Mutating a nanobody against a Nif11-like leader peptide family precursor

Target, a Nif11-like leader peptide family natural product precursor from Treponema primitia (possibly one domain of it): MAMHSAIEFIDRIRRDRSFRIAGYSVNTPEQFSAWIKAAGYNFTAGEIDDAFRVILLKAADEEAAEEIKEIRQWYTLQAQGMRS

Starting binder, a 125-residue nanobody (VHH): QVQLVESGGGSVQAGGSLRLSCAASGSVSSLAVIGWFRQAPGKEREGVAALVVSTDYKYYANSVKGRFTVSLDNAKNTVYLQMNSLKPEDTALYYCAAIKRTSGGWSGSFFKLYWGQGTQVTVSA

In silico complex, binder last:
């Protein structure tokens, strides 16, 4: 269930512009975590990492693979704060 | 360093079954994801199935869903691909591949794949 939730979250970010924009507007890791839970998703840090890997392995082409890498970079920044 | 060795390939008639094995060096618990790819002559390599080691979560390409099963034997450090109801279009060189478990963050190895040498599967009509 938790692994499935992580995959669904990534898929939602990819397909739902309004959801993606809402995620970009969150200011702190705590608000980011709360937003994910309020949207109905529940997963651990390990599960979301593995979900990114599985989805990348199935990417149909290089453009899709780059999109997944970009989403993962954004996710990492939001979840871990303003790291450089 | 991860070493992967595939075995179990061969020739079968359509409708037949084969089980591929992928033996990993060291403990499979050091891997995040392990999976199977295939490449037919003149075609691009494609992902077939994958398994998340820590959770046993399994993911399949649509073309093999319901026919192939990936599984893990922790005691033998071996991942299997059970292939049932084989079709001529399943003919390919099958590769095992793995990604090491890393801490989160900005690791350059987050998506790095380690590949086996491949094992041939041939399905005749």
């Amino acid at each position: 269930m938790a692994m499935h939730s992580a995959i669904e979250f990534i898929d939602r970010i990819r397909r739902d512009r309004s959801f993606r924009i809402a995620g970009y507007s969150v200011n702190t890791p705590e608000q980011f975590s709360a937003w994910i839970k309020a949207a109905g998703y529940n997963f651990t840090a390990g599960e979301i990492d593995d979900a990114f890997r599985v989805i990348l392995l199935k990417a149909a082409d290089e453009e899709a693979a780059e999109e997944i890498k970009e989403i993962r970079q954004w996710y990492t920044l939001q979840a871990q704060g303003m790291r450089s | 360093q991860v070493q992967l060795v595939e075995s179990g390939g061969g020739s079968v008639q359509a409708g037949g079954s084969l089980r591929l094995s992928c033996a990993a060096s060291g403990s499979v618990s050091s891997l995040a994801v392990i999976g199977w790819f295939r490449q037919a002559p003149g075609k691009e390599r494609e992902g077939v199935a994958a398994l998340v080691v820590s959770t046993d979560y399994k993911y399949y390409a649509n073309s093999v869903k319901g026919r192939f099963t990936v599984s893990l034997d922790n005691a033998k450090n071996t991942v299997y691909l059970q292939m049932n109801s084989l079709k001529p279009e399943d003919t390919a060189l099958y590769y095992c591949a793995a990604i090491k478990r890393t801490s989160g963050g900005w690791s350059g190895s987050f998506f790095k794949l380690y590949w086996g040498q491949g094992t041939q599967v041939t399905v005749s009509a």

The site is largely helical. Target R53 lies at its center, met by binder A32 and V33 from CDR1 and I99, T102, F110 and F111 from CDR3. Around it, target F52, V54, L56 and L57 offer nonpolar surface, while CDR2 reaches target M3, H4, I7, D50 and K58.

Every structure and binding outcome here is predicted from a modelled interface, not measured. Numbering is sequential along each chain and follows no antibody scheme. Residues belong to the binder unless marked as the target's, and each design is made from the best so far, called the template.

1. When introduced into the starting binder, T102W/F111Y impairs predicted binding. In the template's CDR3, T102 hydrogen-bonds to target R53, and F111 rests against target F52, R53, L56, K69 and R72. Tryptophan removes the threonine hydroxyl, while tyrosine adds a hydroxyl to a largely nonpolar contact. Either could be costly, but the variant has no reliable pose to show which.

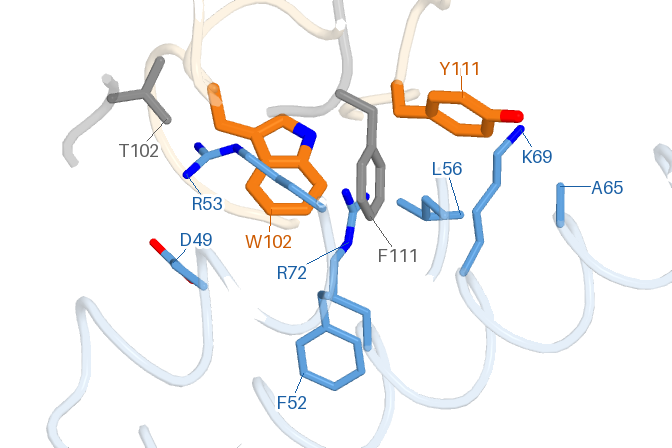
F111Y and T102W near target F52, R53, L56 and R72, with old side chains in gray, new ones in orange and target residues in blue. Dashes in these pictures mark polar contacts in a single prediction; some don't hold up in repeat predictions, and the text doesn't count them.

2. Of the template and the Y57W/F111L variant, the better predicted binder is the variant. In CDR2, W57 keeps the tyrosine's contacts with target M3, H4 and I7 and extends to target V54. L111 meets the same residues as phenylalanine did. Elsewhere, I99 gains target L56 and framework F37 loses target L57. The broader ring may cover more nonpolar surface, and leucine may fit more easily, but their effects are not separated. Both mutations enter the template.

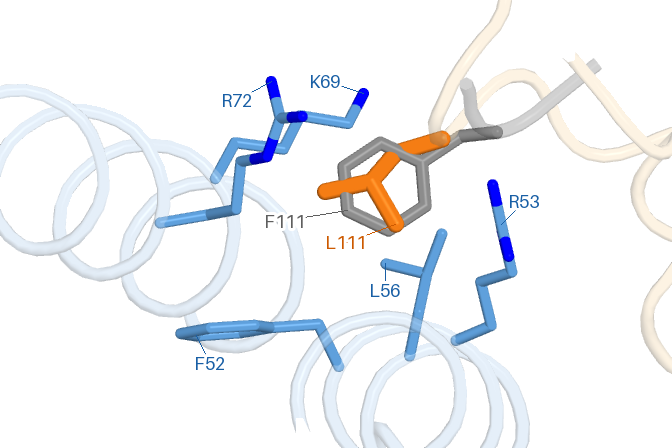
F111L among target F52, R53, L56, K69 and R72.

3. The V53T/L111F variant is predicted to bind less strongly than the template. Neither valine nor threonine at CDR2 position 53 makes a lasting target contact. F111 has the same neighbors as leucine, but I99 shifts from target L56 to L57, F37 regains target L57, and W57 loses target H4. This partly reverses the changes of design 2, suggesting that the ring at 111 alters how the binder sits, although V53T may also contribute.

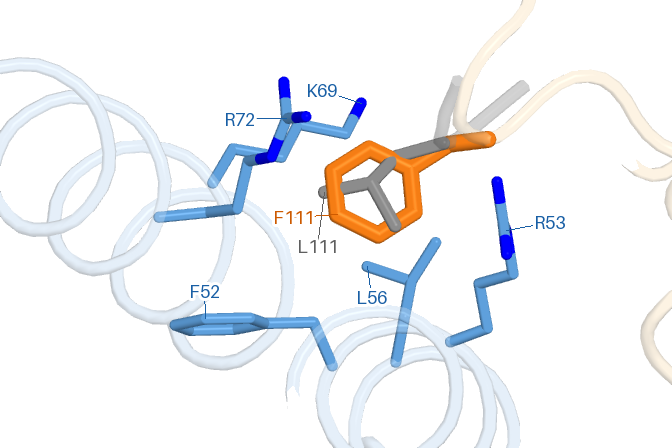
L111F beside target F52, R53, L56, K69 and R72.

4. Modelled engagement of the target by the T102K/F110E variant wanes sharply. T102 only grazes target R53 in the template, whereas F110 lies against target D49, R53 and R72 and hydrogen-bonds to that R53 through its backbone. The variant cannot be placed with confidence. Likely liabilities are the lost aromatic surface, a lysine near target R53 and a glutamate near target D49.

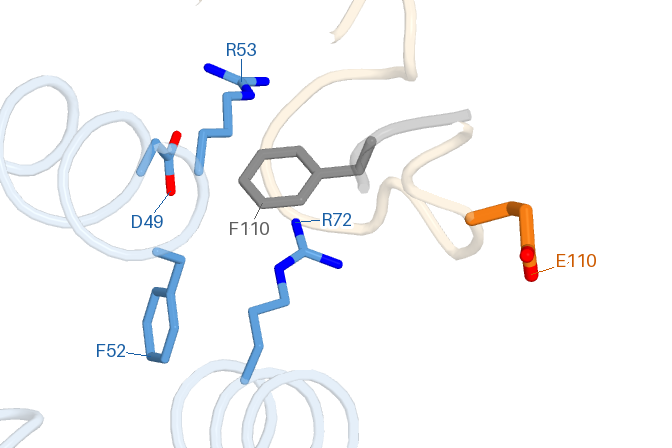
F110E, laid onto the template's pose, with target D49, F52, R53 and R72.

5. Introducing V52S/L111F greatly decreases predicted affinity. In the template, V52 of CDR2 leans on target D50, and L111 sits by target F52 and L56. Serine offers less packing surface, which may compound a poorer fit of phenylalanine at 111. No dependable pose is available to check this.

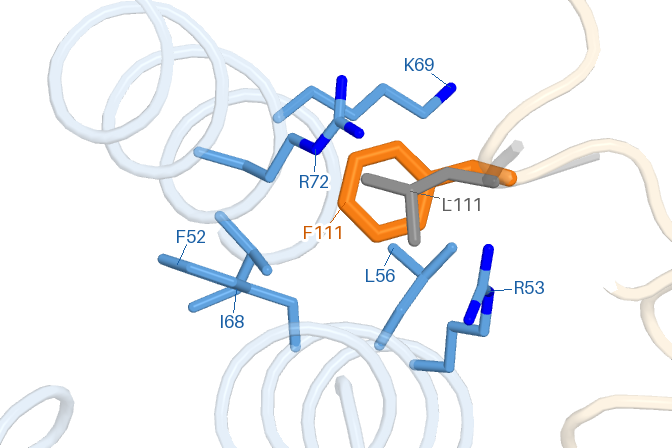
L111F with target F52, L56, I68, K69 and R72 around it.

6. Per the model, binding after S54G/L113F moves far downward. S54 in CDR2 only brushes target D50, and L113 in CDR3 has no stable target contact in this template. The variant's placement is uncertain, so contacts do not explain the loss. Glycine might loosen CDR2, or phenylalanine might crowd its surroundings.

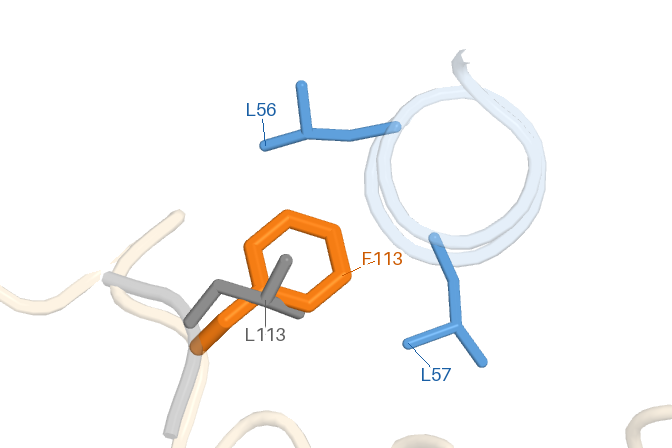
L113F near target L56 and L57.

7. In this binder, I99V/L113F severely impairs predicted binding. I99 normally lies against target R53 and L56, and valine would shorten its reach. L113 has no steady contact to lose, and the variant finds no convincing pose. L113F is shared with design 6, which casts suspicion on the ring without isolating it.

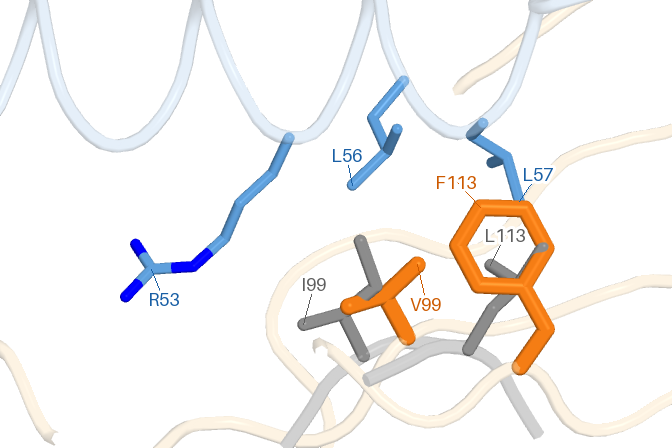
I99V and L113F beside target R53, L56 and L57.

8. Between the template and the A50K/F110D/L111M variant, the model favors the template. A50 in CDR2 sits at the edge of target L57, an unpromising place for a long, charged lysine. Aspartate removes the F110 ring from target D49, R53 and R72, and methionine puts a more flexible chain by target F52 and L56. With the variant's pose unresolved, each remains a possible cause.

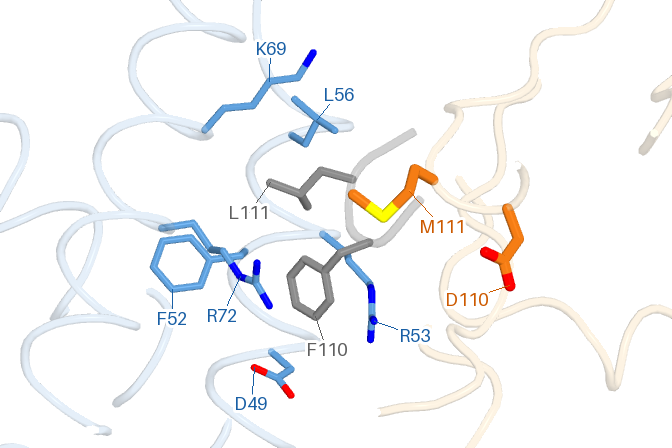
L111M and F110D, overlaid on the template's pose, with target D49, F52, R53, L56 and R72.

9. The A32Q/A97L/I99W variant is expected to bind far less strongly than the template. There, A32 touches target R53, A97 of CDR3 touches target L57, and I99 meets target R53 and L56. Every replacement is larger, so overcrowding at the center of the interface is plausible, though no trustworthy pose emerges.

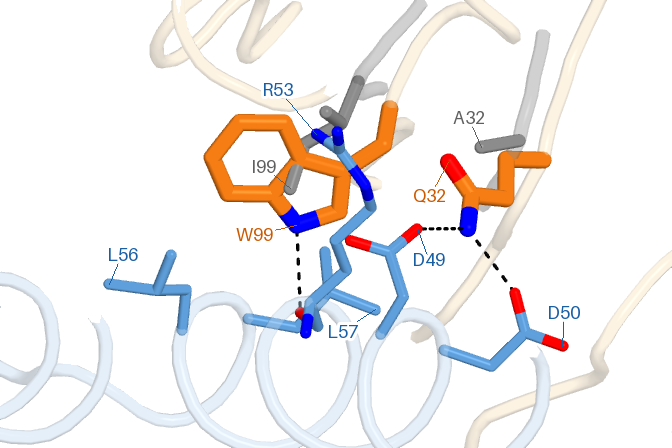
I99W and A32Q near target D49, D50, R53, L56 and L57.

10. Predicted engagement by the S109D/K112V variant intensifies greatly. Neither original CDR3 residue holds a steady target contact. Nor does D109 in this model, while V112 just skims target L56 and the F110 backbone loses its hydrogen bond to target R53. These contacts do not explain the gain. Adding an acid and removing a lysine may make the loop better suited to the positive charge of target R53, K69 and R72. Both mutations are carried forward.

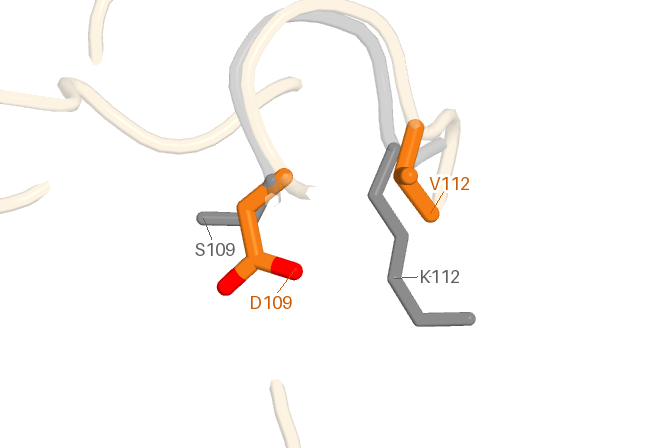
K112V and S109D, with no target residue close enough to be drawn.

11. Introducing F110H/V112W lowers computed affinity by a wide margin. Histidine is smaller and more polar than the phenylalanine lying against target D49, R53 and R72. Tryptophan adds considerable bulk where valine only brushes target L56. Either could unsettle CDR3, but the variant's binding geometry is uncertain.

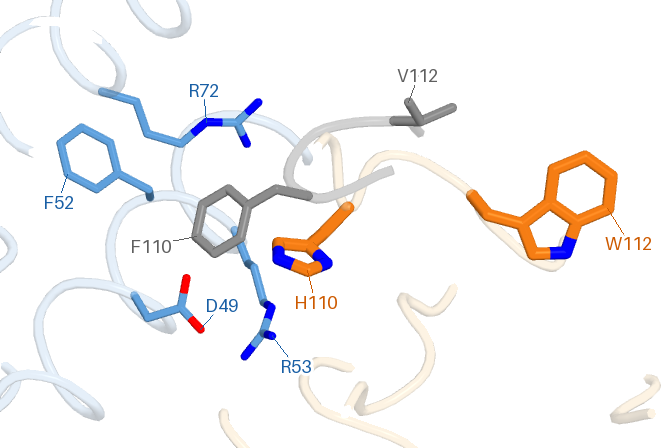
F110H and V112W with target D49, F52, R53 and R72.

12. Per the model, binding after L111F/V112D moves steeply downward. F111 keeps target F52, L56, K69 and R72 but loses target R53, and D112 gives up valine's light touch on target L56. F37 and I99 gain target L57, and T102 hydrogen-bonds to target R53. Meanwhile, framework E44 leaves target A60 and the like-charged D61, and R45 loses its hydrogen bond to the backbone of target A59. The binder appears to sit differently, with the new contacts failing to compensate.

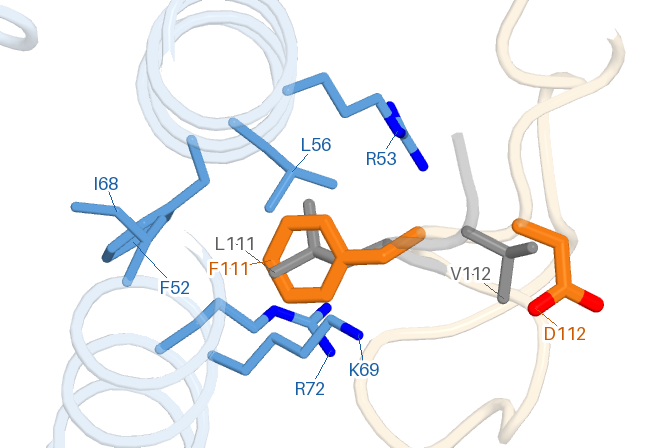
L111F and V112D near target F52, R53, L56, K69 and R72.

13. Placed in the template, W57A/V112T/L113Y strongly impairs predicted binding. Alanine removes the ring that covers target M3 and I7. Threonine adds polarity near target L56, and tyrosine replaces a leucine that now contacts target L57. All three could erode nonpolar packing, though the model offers no firm pose.

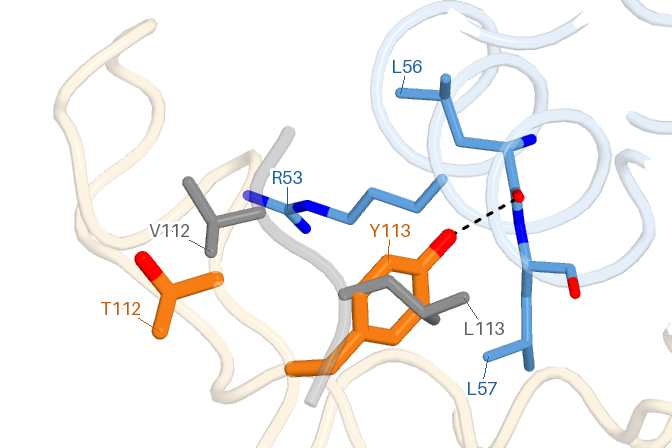
L113Y and V112T beside target R53, L56 and L57.

14. Of the template and the W57S/G105E/L113Y variant, the template is by far the better predicted binder. Serine cannot match tryptophan's coverage of target M3 and I7, and tyrosine again replaces the leucine on target L57. G105 in CDR3 hydrogen-bonds to target R72 through its backbone, whose shape glutamate might alter. The variant is not reliably placed, so these remain inferences.

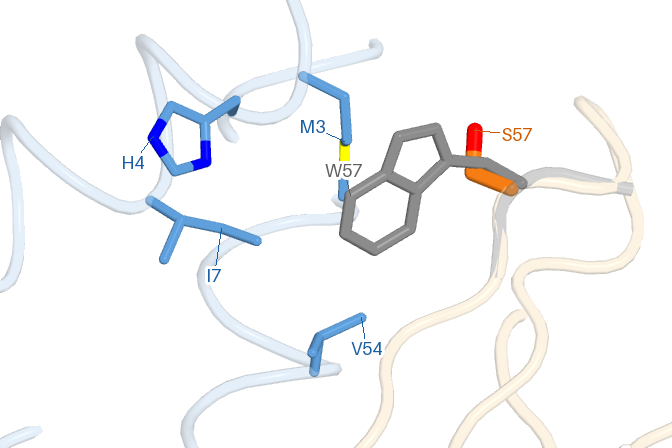
W57S, superimposed on the template's pose, with target M3, H4, I7 and V54.

15. The I34M/K100P/L113M variant is predicted to bind more strongly than the template. M34 in CDR1, like isoleucine, hardly reaches target L57, while M113 preserves leucine's contact with it. In CDR3, K100 only grazes target R53, but P100 makes a backbone hydrogen bond to it. I99 gains target L57, although G105 loses its bond to target R72 and F110 leaves target D49 and R53. Proline may stiffen the loop while removing a positive charge near the arginine, but its share is not isolated. All three mutations join the template.

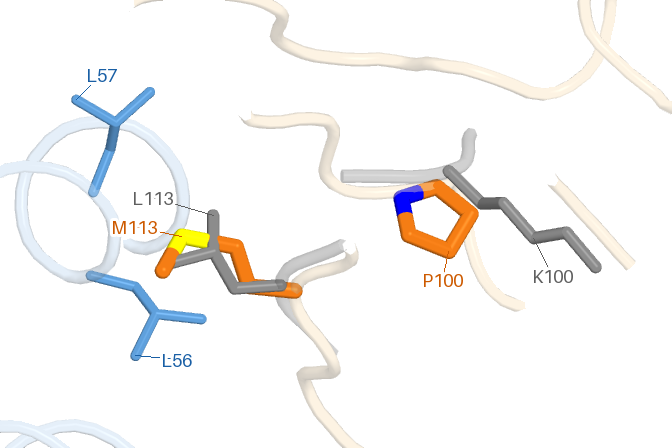
L113M and K100P with target L56 and L57.

16. Computed engagement by the V33E/D109Y variant falls sharply. V33 sits against target R53 and V54, and in this template D109 forms a salt bridge with target R72. Tyrosine cannot keep that charge pair, and glutamate would bring a charge into a packed spot near target D50. Both seem unfavorable, though no clear pose results.

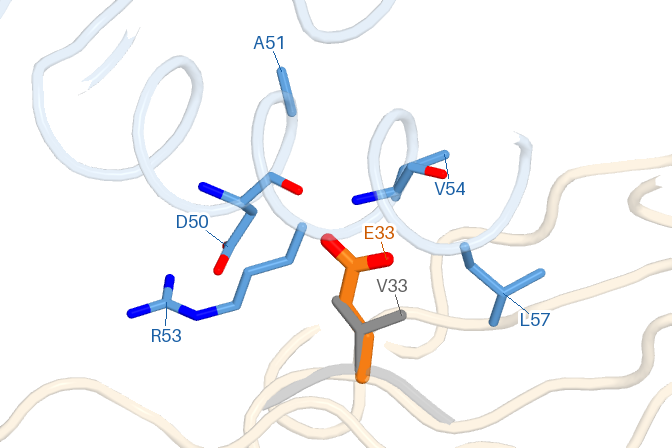
V33E, laid onto the template's pose, among target D50, R53, V54 and L57.

17. Introducing S54W/Y59D greatly reduces predicted affinity. Y59 in CDR2 lies along target V54 and K58, while S54 scarcely meets target D50. Aspartate could in principle pair with the target lysine, but it sacrifices the ring's packing surface, and tryptophan may be too large at 54. The variant's pose is too uncertain to distinguish these effects.

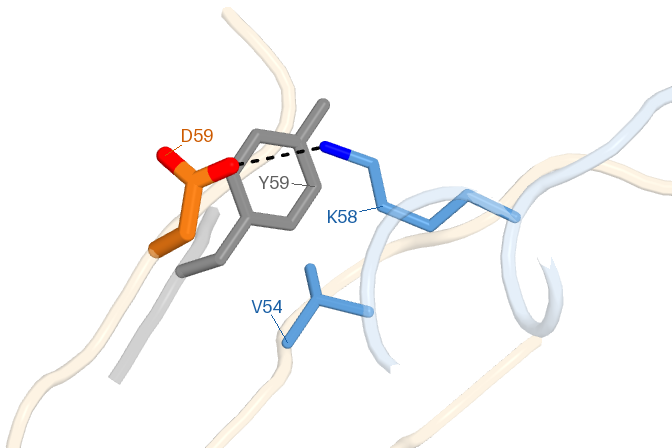
Y59D beside target V54 and K58.

18. Modelled binding after S54N/L111F drops far below that of the template. L111 fits against target F52, L56, K69 and R72, and S54 makes only glancing contact with target D50. The variant has no settled pose. The result agrees with the earlier returns to phenylalanine at 111, though asparagine could also disturb CDR2.

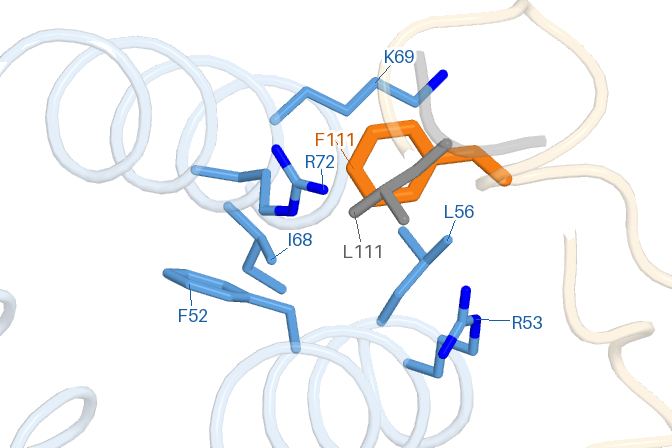
L111F amid target F52, R53, L56, I68, K69 and R72.

19. When introduced into this binder, S54Y/W57R/R101H severely impairs predicted binding. S54 and CDR3 residue R101 only brush target D50 and R53, respectively, whereas W57 covers target M3 and I7. Arginine seems a poor match for that nonpolar patch, but without a credible pose or separate mutations, the loss cannot be assigned to it.

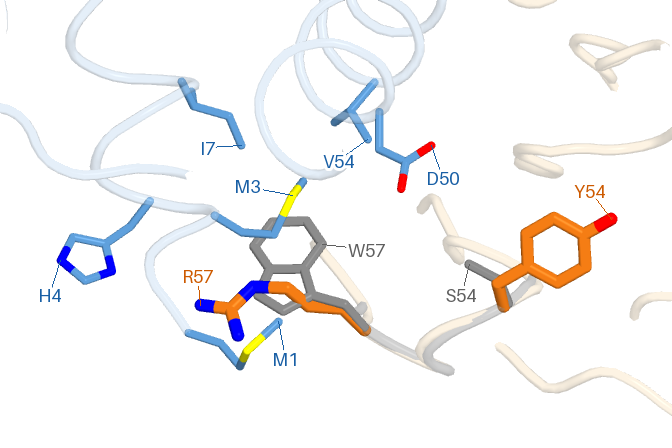
W57R and S54Y, overlaid on the template's pose, with target M3, H4, I7, D50 and V54.

The best overall is design 15, which carries I34M/Y57W/K100P/S109D/F111L/K112V/L113M. It is predicted to bind far better than the starting nanobody, and its interface is modelled with confidence.

Final sequence: QVQLVESGGGSVQAGGSLRLSCAASGSVSSLAVMGWFRQAPGKEREGVAALVVSTDWKYYANSVKGRFTVSLDNAKNTVYLQMNSLKPEDTALYYCAAIPRTSGGWSGDFLVMYWGQGTQVTVSA

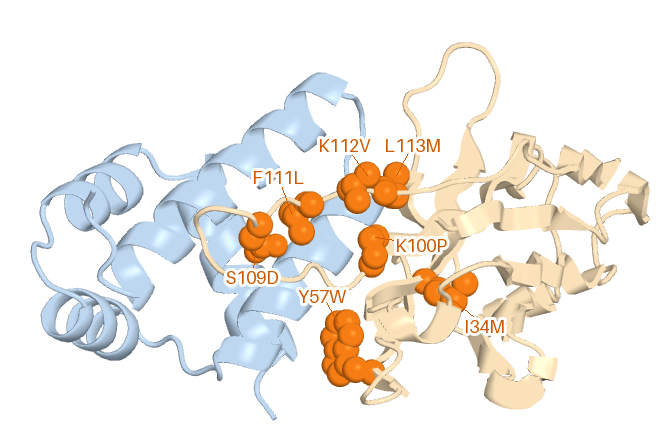
The whole final complex, with the target in pale blue, the binder in pale orange and side chains that differ from the start as orange spheres.

For this target, the predictions favor closely fitted nonpolar side chains at the center. Binder A32, V33, A50, A97, I99 and M113 cover target R53, V54, L56 and L57, and the P100 backbone hydrogen-bonds to target R53. Leucine is favored at 111, against target F52, L56, K69 and R72. Aromatic rings belong farther out: W57 on target M3 and I7, Y59 on target V54 and K58, and the unmutated W106 on target T76, L77 and M82. A less positive CDR3 is also favored, with D109 pairing with target R72, while framework R45 pairs with target E62.

The predictions disfavor designs with aromatic rings at 111 or 113, added bulk at 32, 97 and 99, charges at 33 or 50, or small or charged replacements for W57 and Y59. Designs that replace S54 or F110 also fare worse, even though neither is a main contact in the final model. Because every mutation comes with at least one other, these preferences are inferred from combinations, and they are best supported where the pattern repeats, as at 111.